Designing a minibinder against a bacterial DUF5675 domain-containing protein

The site on this bacterial DUF5675 domain-containing protein poses a problem of mixed chemistry. A helical stretch presents a few hydrophobic side chains among threonines, glutamines and basic residues, and the loops beside it carry more positive charge. A binder has to cover the nonpolar patches while accommodating the polar groups around them.

Target sequence, possibly one domain of the protein: MSWNFIHVVRRTFQSDDNWGEMFIQNTQGQWEKLCFTYELPWDTFSSGPHTGKSKNNHSRVKIGDYNVKPRADGPKGWRLELQNTGHRSNIQIHRAHKSMFIQGCMLPVSFNNLSTNALNKGDPLIQIQSTTLMTKIKNRYDLLKTGKTGDATLTISATLPAKVNIPGANKYA

Starting binder, 72 residues: MSEEELFKFADKIPQVMDDTLKYARKHGYEKAKEFLREKVEELKEKYGLTDEQFSFILNDLLEILQEVYEAQ

Backbone model:
């Protein structure tokens, strides 16, 4: 059993930095826009046992549904770790922080117009805001978990450039 | 203020929220709002936040407090 918690809609597919929108469930079972996300671009191995699959430490994860489990150990603090990510490991939703390289994780951020350099340098304001967003996510998780069984879920989807006249032509990653 | 001080402020946000929720259980929601405002004001002065940064952060934390209270 699982329960809906977070839905990330990817908005960009760029070669260096990418942003999306994060929605979170409320106590009435509705989706609320919470913030934006920052992620690395999609990139794949060109050789080796994982040819064609997303590149460890350098790529966002593929679109799909993931169970998530909380972790609170270590300097990252409370965060959500994606389960069943195949050859990828330690993929998390965690706060932006100067000492934490993204490496395929999803970082909640307050604006989608932040420069790549400001985010990568770990601008203190960005880290303050991102930590506050993770605090909001944690407290919402604690509220919604009451009376639920199984894991919270994260859905990652993409909005592809749609043909004006043809619905349903979607592409993931 | 130095960037190092602002990082220290960021690390305190989860604890400030936990302390506020504990305070609310003992003293009620209205007093917990006052407690939270006072704590964020102390940190604003200590770490040199602008009025805009203070308001944004305080409003986010107040939303958490209200949500927890209303879910009881």
């Amino acid at each position: 059993m699982s329960w809906n918690f977070i839905h990330v809609v990817r908005r960009t597919f760029q070669s260096d930095d990418n942003w999306g929108e994060m929605f979170i469930q409320n106590t009435q079972g509705q989706w609320e826009k919470l913030c934006f996300t920052y992620e690395l671009p999609w990139d794949t191995f060109s050789s080796g046992p994982h040819t064609g699959k997303s590149k460890n430490n350098h790529s966002r994860v593929k679109i799909g549904d993931y169970n998530v489990k909380p972790r609170a150990d270590g300097p990252k603090g409370w965060r959500l770790e994606l389960q069943n990510t195949g050859h990828r490991s330690n993929i998390q939703i965690h706060r932006a922080h100067k000492s934490m390289f993204i490496q395929g994780c999803m970082l909640p951020v307050s604006f989608n117009n932040l420069s790549t350099n400001a985010l990568n340098k770990g601008d203190p304001l960005i880290q303050i805001q991102s930590t506050t967003l993770m605090t909001k996510i944690k407290n919402r998780y604690d509220l919604l978990k009451t009376g639920k069984t199984g894991d919270a879920t994260l859905t990652i989807s993409a909005t592809l450039p749609a043909k004006v006249n043809i619905p349903g032509a979607n592409k993931y990653a | 203020m130095s960037e190092e001080e602002l990082f220290k402020f960021a690390d305190k946000i989860p604890q400030v929220m936990d302390d506020t929720l504990k305070y609310a259980r003992k003293h009620g929601y209205e007093k917990a709002k006052e407690f939270l405002r006072e704590k964020v004001e102390e940190l604003k002065e200590k770490y040199g936040l602008t009025d805009e940064q203070f308001s944004f952060i305080l409003n986010d934390l107040l939303e958490i407090l209200q949500e927890v209270y209303e879910a009881q």

The binder meets the site with helices 1 and 3. Each candidate is made from the working design, the best so far, and compared with it. All structures and binding effects here, however plausible, are computed rather than measured.

1. P14H+M17Q changes two residues in binder helix 1, where Pro14 rests on target Thr131 and Met17 on Thr135. Predicted binding falls far below that of the working design. The candidate has no reliable placement on the target. Two more polar side chains may cover the threonine methyl groups poorly, though their effects cannot be separated.

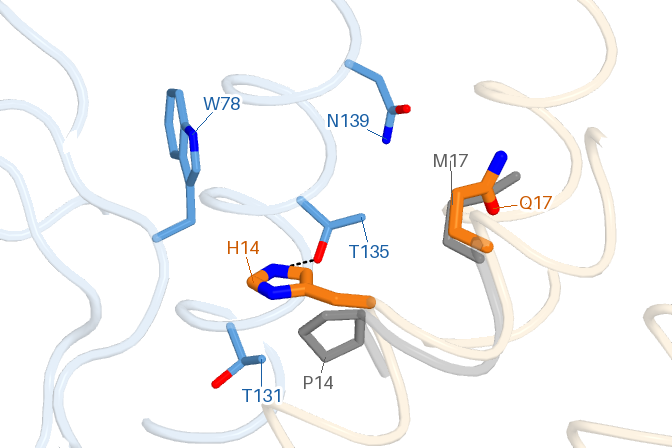
P14H+M17Q near target Thr131 and Thr135, with old side chains gray, new ones orange and target residues blue. The close-ups each come from a single predicted structure, whose polar contacts are dashed; only those that persist from model to model count as bonds in the text.

2. E63D+I64M alters helix 3, where Glu63 forms a salt bridge with target Lys136 and Ile64 lies against Thr135, Lys136 and Asn139. The predicted affinity trails that of the working design by a wide margin. No dependable binding arrangement emerges. The shorter acid may struggle to reach the lysine, or flexible methionine may fit less well.

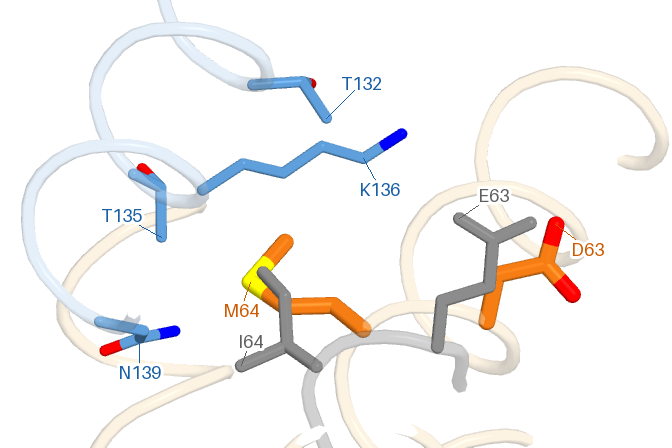
E63D+I64M near target Thr135, Lys136 and Asn139.

3. F9Y+I64F replaces Phe9, which touches target Ile128, and Ile64, which touches Thr135, Lys136 and Asn139. Bearing these substitutions, the binder is predicted to bind much less strongly. Its position on the target is uncertain. Plausible causes are a hydroxyl group in a nonpolar spot at 9 and an oversized ring at 64.

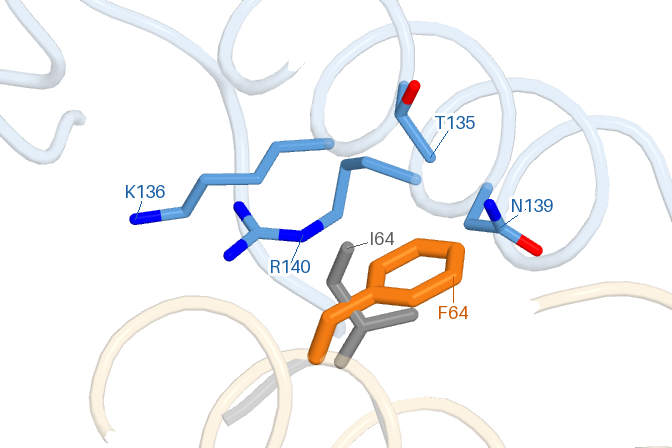
I64F, laid onto the earlier design's pose, beside target Thr135, Lys136, Asn139 and Arg140.

4. L6F+F56D changes Leu6, which sits against target Pro124 and Ile128, and Phe56, which lies on Gln129. The prediction places the pair far below the working design, again without a trustworthy docked structure. Trading an aromatic surface for a charge at 56 could be costly, as could the added bulk at 6.

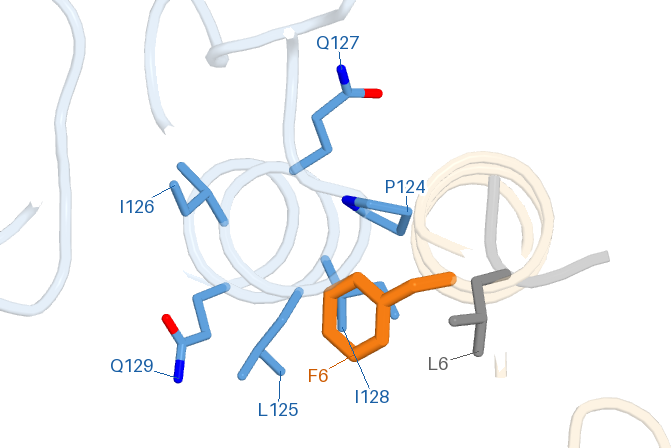
L6F, laid onto the earlier design's pose, beside target Pro124, Gln127 and Ile128.

5. F9L removes the helix 1 ring that touches target Ile128. The predicted affinity far exceeds that of the working design. Leu9 keeps the Ile128 contact, and the binder shifts: its Phe7 moves from target Lys98 and Gly122 to His97 and Met100, Ala10 reaches Arg95, and Glu3 leaves Pro124. The smaller hydrophobic side chain probably lets helix 1 settle better against the target loop. F9L is carried forward.

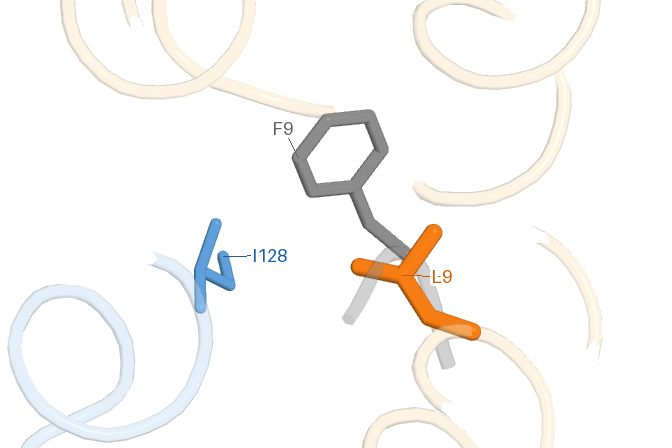
F9L beside target Ile128.

6. A10Q+E52R replaces Ala10, which touches target Arg95, and Glu52 in helix 3, which touches Leu125. With both, the binder is expected to bind more strongly. Gln10 lies against Arg95 and Thr131, and its backbone hydrogen-bonds to Arg95. It also hydrogen-bonds to the Thr131 side chain and the backbones of Ala96 and Gln127. Arg52 stays on Leu125, while binder Leu6 gains Gln127 and Asp11 pairs with Arg95. An amide bridging the target's loop and helix is the likelier source of the gain, though it is not isolated. Both substitutions join the working design.

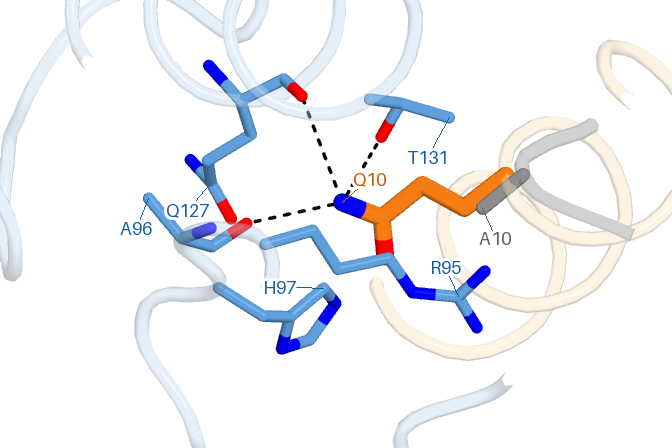
A10Q among target Arg95, Ala96, His97, Gln127 and Thr131.

7. D11E+L61D changes Asp11, the salt-bridge partner of target Arg95, and Leu61, which grazes Thr135. The candidate is predicted to rank far below the working design. Glu11 finds no lasting partner, Asp61 still only grazes Thr135, and binder Gln10 loses its backbone hydrogen bond to Arg95. The longer acid may be misplaced for the arginine, and a charge at 61 may disturb the binder's own packing.

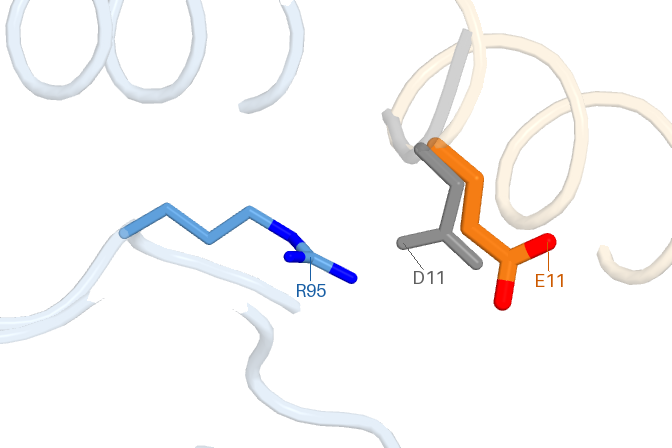
D11E beside target Arg95.

8. L9V+P14T replaces Leu9, on target Ile128, and Pro14, now only brushing Thr131 and Thr135. The computed affinity is far lower than that of the working design. Both new residues keep those contacts, and binder Glu3 gains Ser99, but the backbone bond from Gln10 to Arg95 disappears. Such small changes hardly explain the drop. Valine may underfill its place, or two beta-branched residues may distort helix 1.

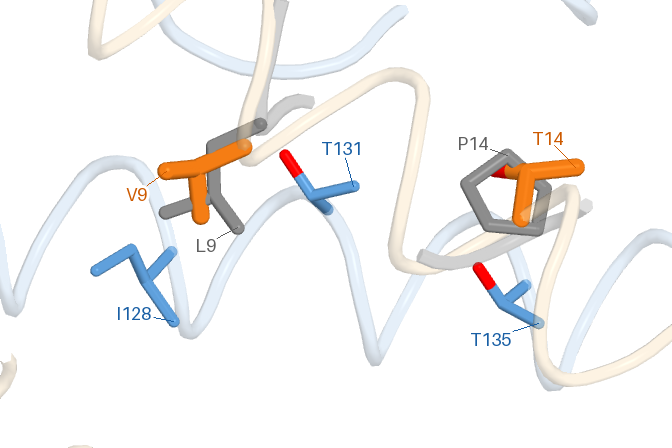
L9V+P14T beside target Ile128, Thr131 and Thr135.

9. E3L+Q10Y+R52E changes Glu3 on target His97, Gln10 with its hydrogen bonds to the loop and helix, and Arg52 on Leu125. This binder is predicted to bind much less strongly. Leu3 and Glu52 keep their predecessors' partners. Tyr10 spreads over Arg95, His97, Gln127, Ile128 and Thr131 but hydrogen-bonds only to Gln127, and binder Leu6 loses its Gln127 contact. Broader packing may not repay the lost hydrogen bonds, although the other two substitutions could contribute.

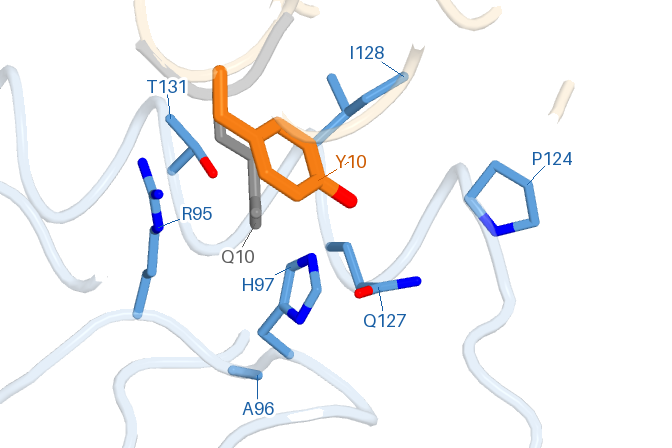
Q10Y among target Arg95, His97, Gln127, Ile128 and Thr131.

10. Q10F+S55E replaces the hydrogen-bonding Gln10 and Ser55, a helix 3 residue with no stable target partner. The prediction places the pair below the working design. Glu55 also stays clear of the target. Phe10 lies against Arg95, Gln127, Ile128 and Thr131 without hydrogen bonds, and the binder loses both its Asp11 salt bridge and the contact of Leu6 with Gln127. The ring probably leaves polar target groups unsatisfied.

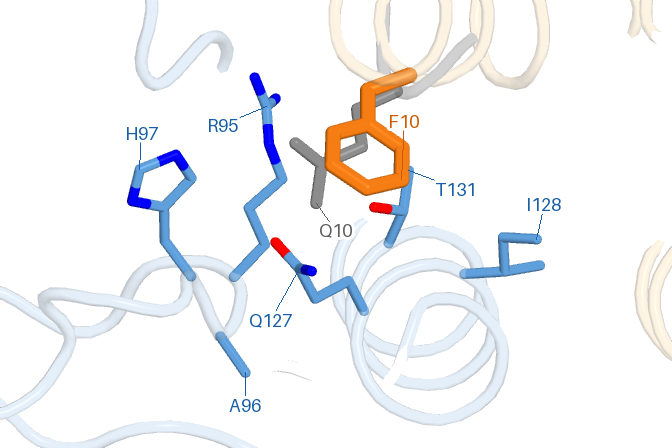
Q10F among target Arg95, Gln127, Ile128 and Thr131.

11. L6M+F54S+D60V changes Leu6, on target Gln127, and Phe54, which has no regular target contact. It also removes Asp60, which hydrogen-bonds to Thr132 and forms a salt bridge with Lys136. The predicted affinity exceeds that of the working design. Met6 reaches His97, Pro124, Gln127 and Ile128, Ser54 remains off the interface, and Val60 sits against Thr132, Lys136 and Tyr172. Binder Phe56 gains Leu133 and Tyr172, and Glu63 pairs with Lys171, though Glu67 loses packing against Arg140 and Leu143. Wider nonpolar coverage seems to outweigh the lost polar bonds, but no single substitution can be credited. All three are carried forward.

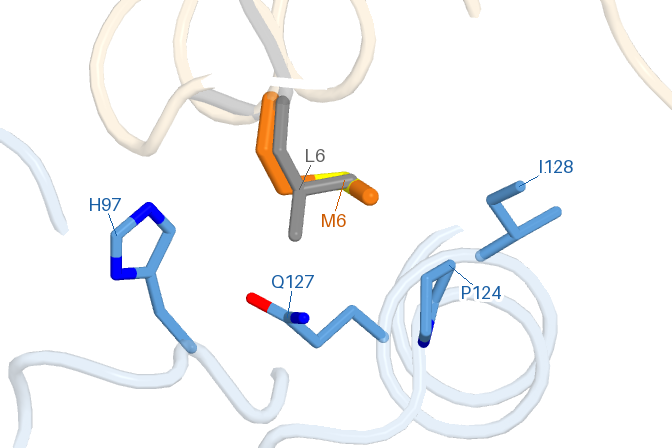
L6M among target His97, Pro124, Gln127 and Ile128.

12. Q10Y+V60R replaces Gln10, bonded to target Arg95, Ala96 and Thr131, and Val60, on Thr132, Lys136 and Tyr172. With these, the binder is expected to bind less strongly. Tyr10 touches Arg95, His97, Gln127 and Ile128 but forms no hydrogen bonds. Arg60 lies on Thr132 and Leu133, with its charge close to Lys136. Binder Glu3 and Met6 both leave His97, and Met6 also leaves Pro124. Lost hydrogen bonds and charge repulsion are both credible causes.

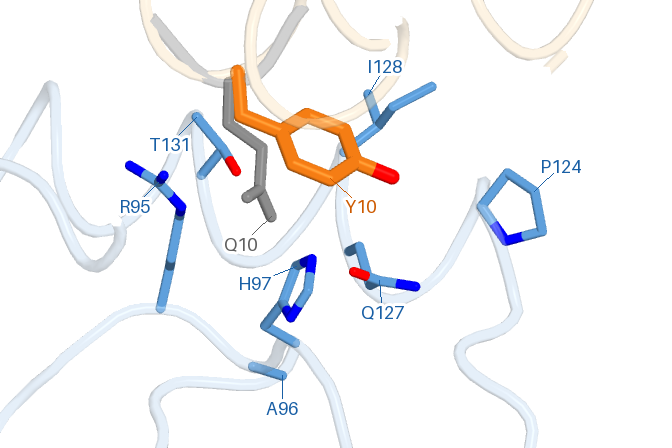
Q10Y among target Arg95, Ala96, His97, Gln127 and Ile128.

13. F7Y adds a hydroxyl to the helix 1 ring that rests on target Pro75, His97 and Met100. The prediction puts it about level with the working design. Tyr7 keeps the same partners, which suggests that the ring does the work and the hydroxyl is merely tolerated. Phe7 stays.

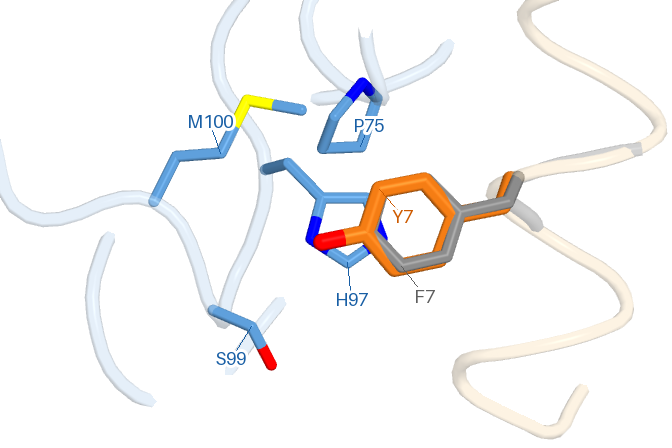
F7Y beside target Pro75, His97 and Met100.

14. M6I+L61Y changes Met6, which spans target His97, Pro124, Gln127 and Ile128, and Leu61, now against Thr135. The predicted affinity roughly equals that of the working design. Ile6 retains only Gln127, whereas Tyr61 touches Thr132 and Thr135 and hydrogen-bonds to the latter. Binder Ile13 gains Ile128 and Pro14 gains Thr131. Losses and gains may cancel, or neither may matter much. The pair is not kept.

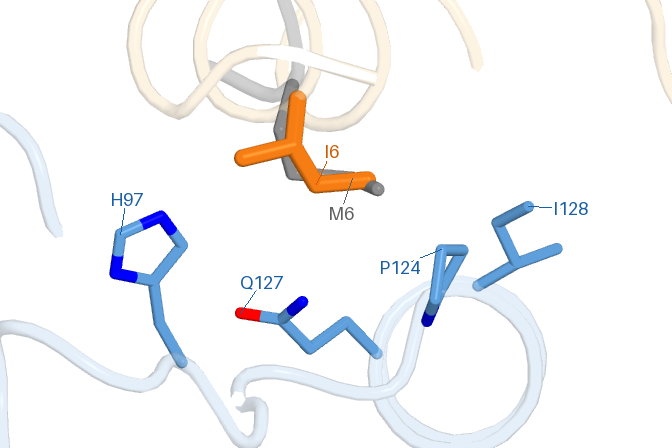
M6I beside target His97, Pro124, Gln127 and Ile128.

15. F7Y+E67K alters Phe7, on target Pro75, His97 and Met100, and reverses the charge of Glu67, which forms salt bridges with Lys136 and Arg140. The binder is predicted to bind with about unchanged strength. Tyr7 keeps the ring contacts and here hydrogen-bonds to His97, while Lys67 only skims Glu32, Arg140 and Leu143. Since F7Y alone is neutral, these salt bridges near the interface edge probably add little. Neither substitution is kept.

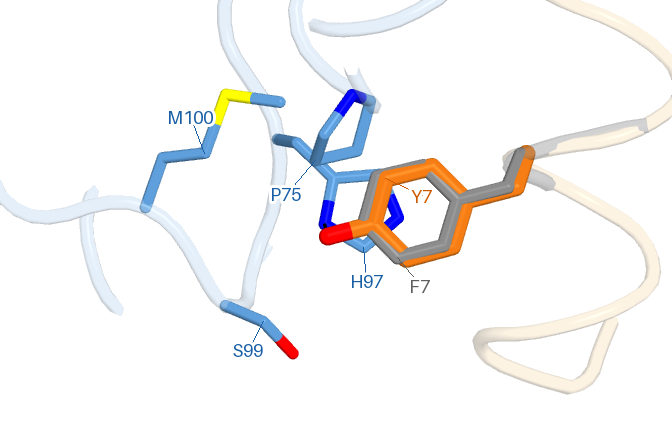
F7Y beside target Pro75, His97, Ser99 and Met100.

16. L61T shortens the helix 3 side chain that lies against target Thr135. Its predicted binding is about level with the working design. Thr61 makes no sustained target contact, so the leucine's contact appears dispensable. Leu61 stays.

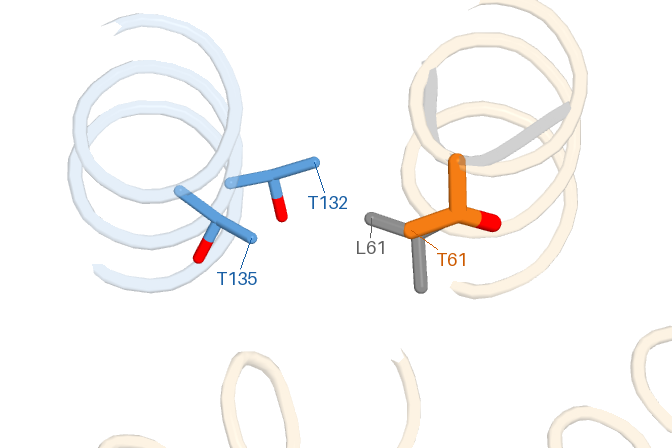
L61T near target Thr132 and Thr135.

17. P14A+I64S replaces Pro14, which brushes target Thr131 and Thr135, and Ile64, which lies on Thr135, Lys136 and Asn139. The computed affinity about matches that of the working design. Ala14 just reaches Thr135, and Ser64 just reaches Lys136 and Asn139. Binder Met17 gains Asn139 and Leu61 gains Thr132, perhaps compensating. Gln10 loses its backbone bond to Arg95, so that loss alone is unlikely to explain the drops in candidates 7 and 8. The pair is not kept.

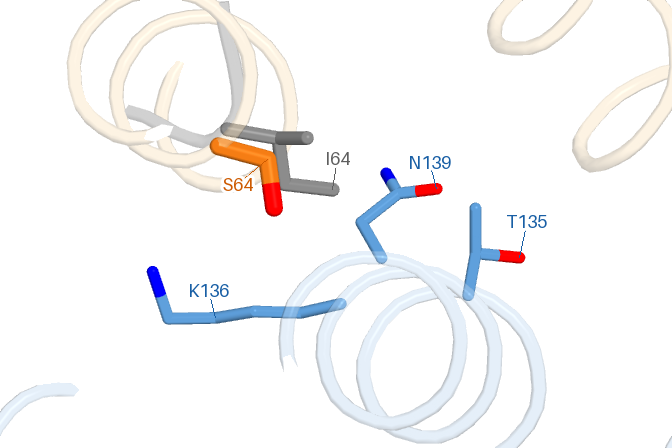
I64S beside target Thr135, Lys136 and Asn139.

The best design overall is candidate 11, which carries L6M+F9L+A10Q+E52R+F54S+D60V. It is predicted to bind far better than the starting binder, with a confidently modelled interface.

Final sequence: MSEEEMFKLQDKIPQVMDDTLKYARKHGYEKAKEFLREKVEELKEKYGLTDRQSSFILNVLLEILQEVYEAQ

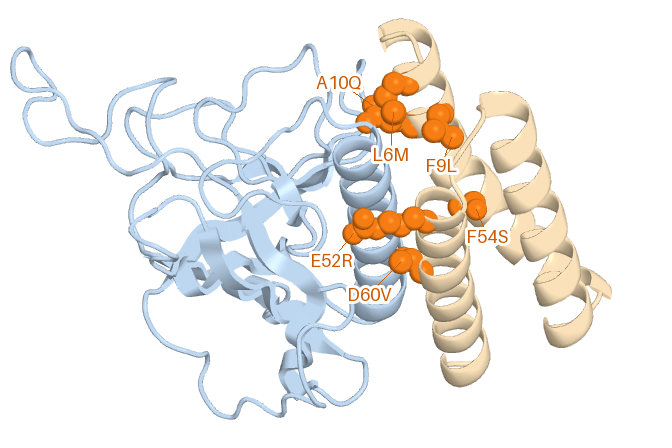
The final complex, with the target pale blue, the binder pale orange and the side chains that differ from the start as orange spheres.

The predictions favor a binder that covers target Ile128 with aliphatic side chains and hydrogen-bonds into the Arg95 loop. Leucine at binder position 9 has the clearest support, as the only gain traced to a single substitution. Glutamine suits 10, bridging to target Thr131, and aspartate suits 11, facing Arg95. Phenylalanine or tyrosine serves at 7, against Pro75, His97 and Met100, with methionine or possibly isoleucine at 6. On helix 3, the favored arrangement has Phe56 and Val60 covering the target from Gln129 to Lys136 and reaching Tyr172, with Glu63 facing Lys136 and Lys171.

Binder positions 14, 61, 64 and 67 appear more forgiving, the first three accepting small uncharged residues. The predictions argue against aromatic rings at 9 and 10. On evidence from combined substitutions only, they also discourage valine at 9, a longer acid at 11, aspartate at 56 or 61, larger or longer side chains at 64, and a positive charge at 60 beside target Lys136.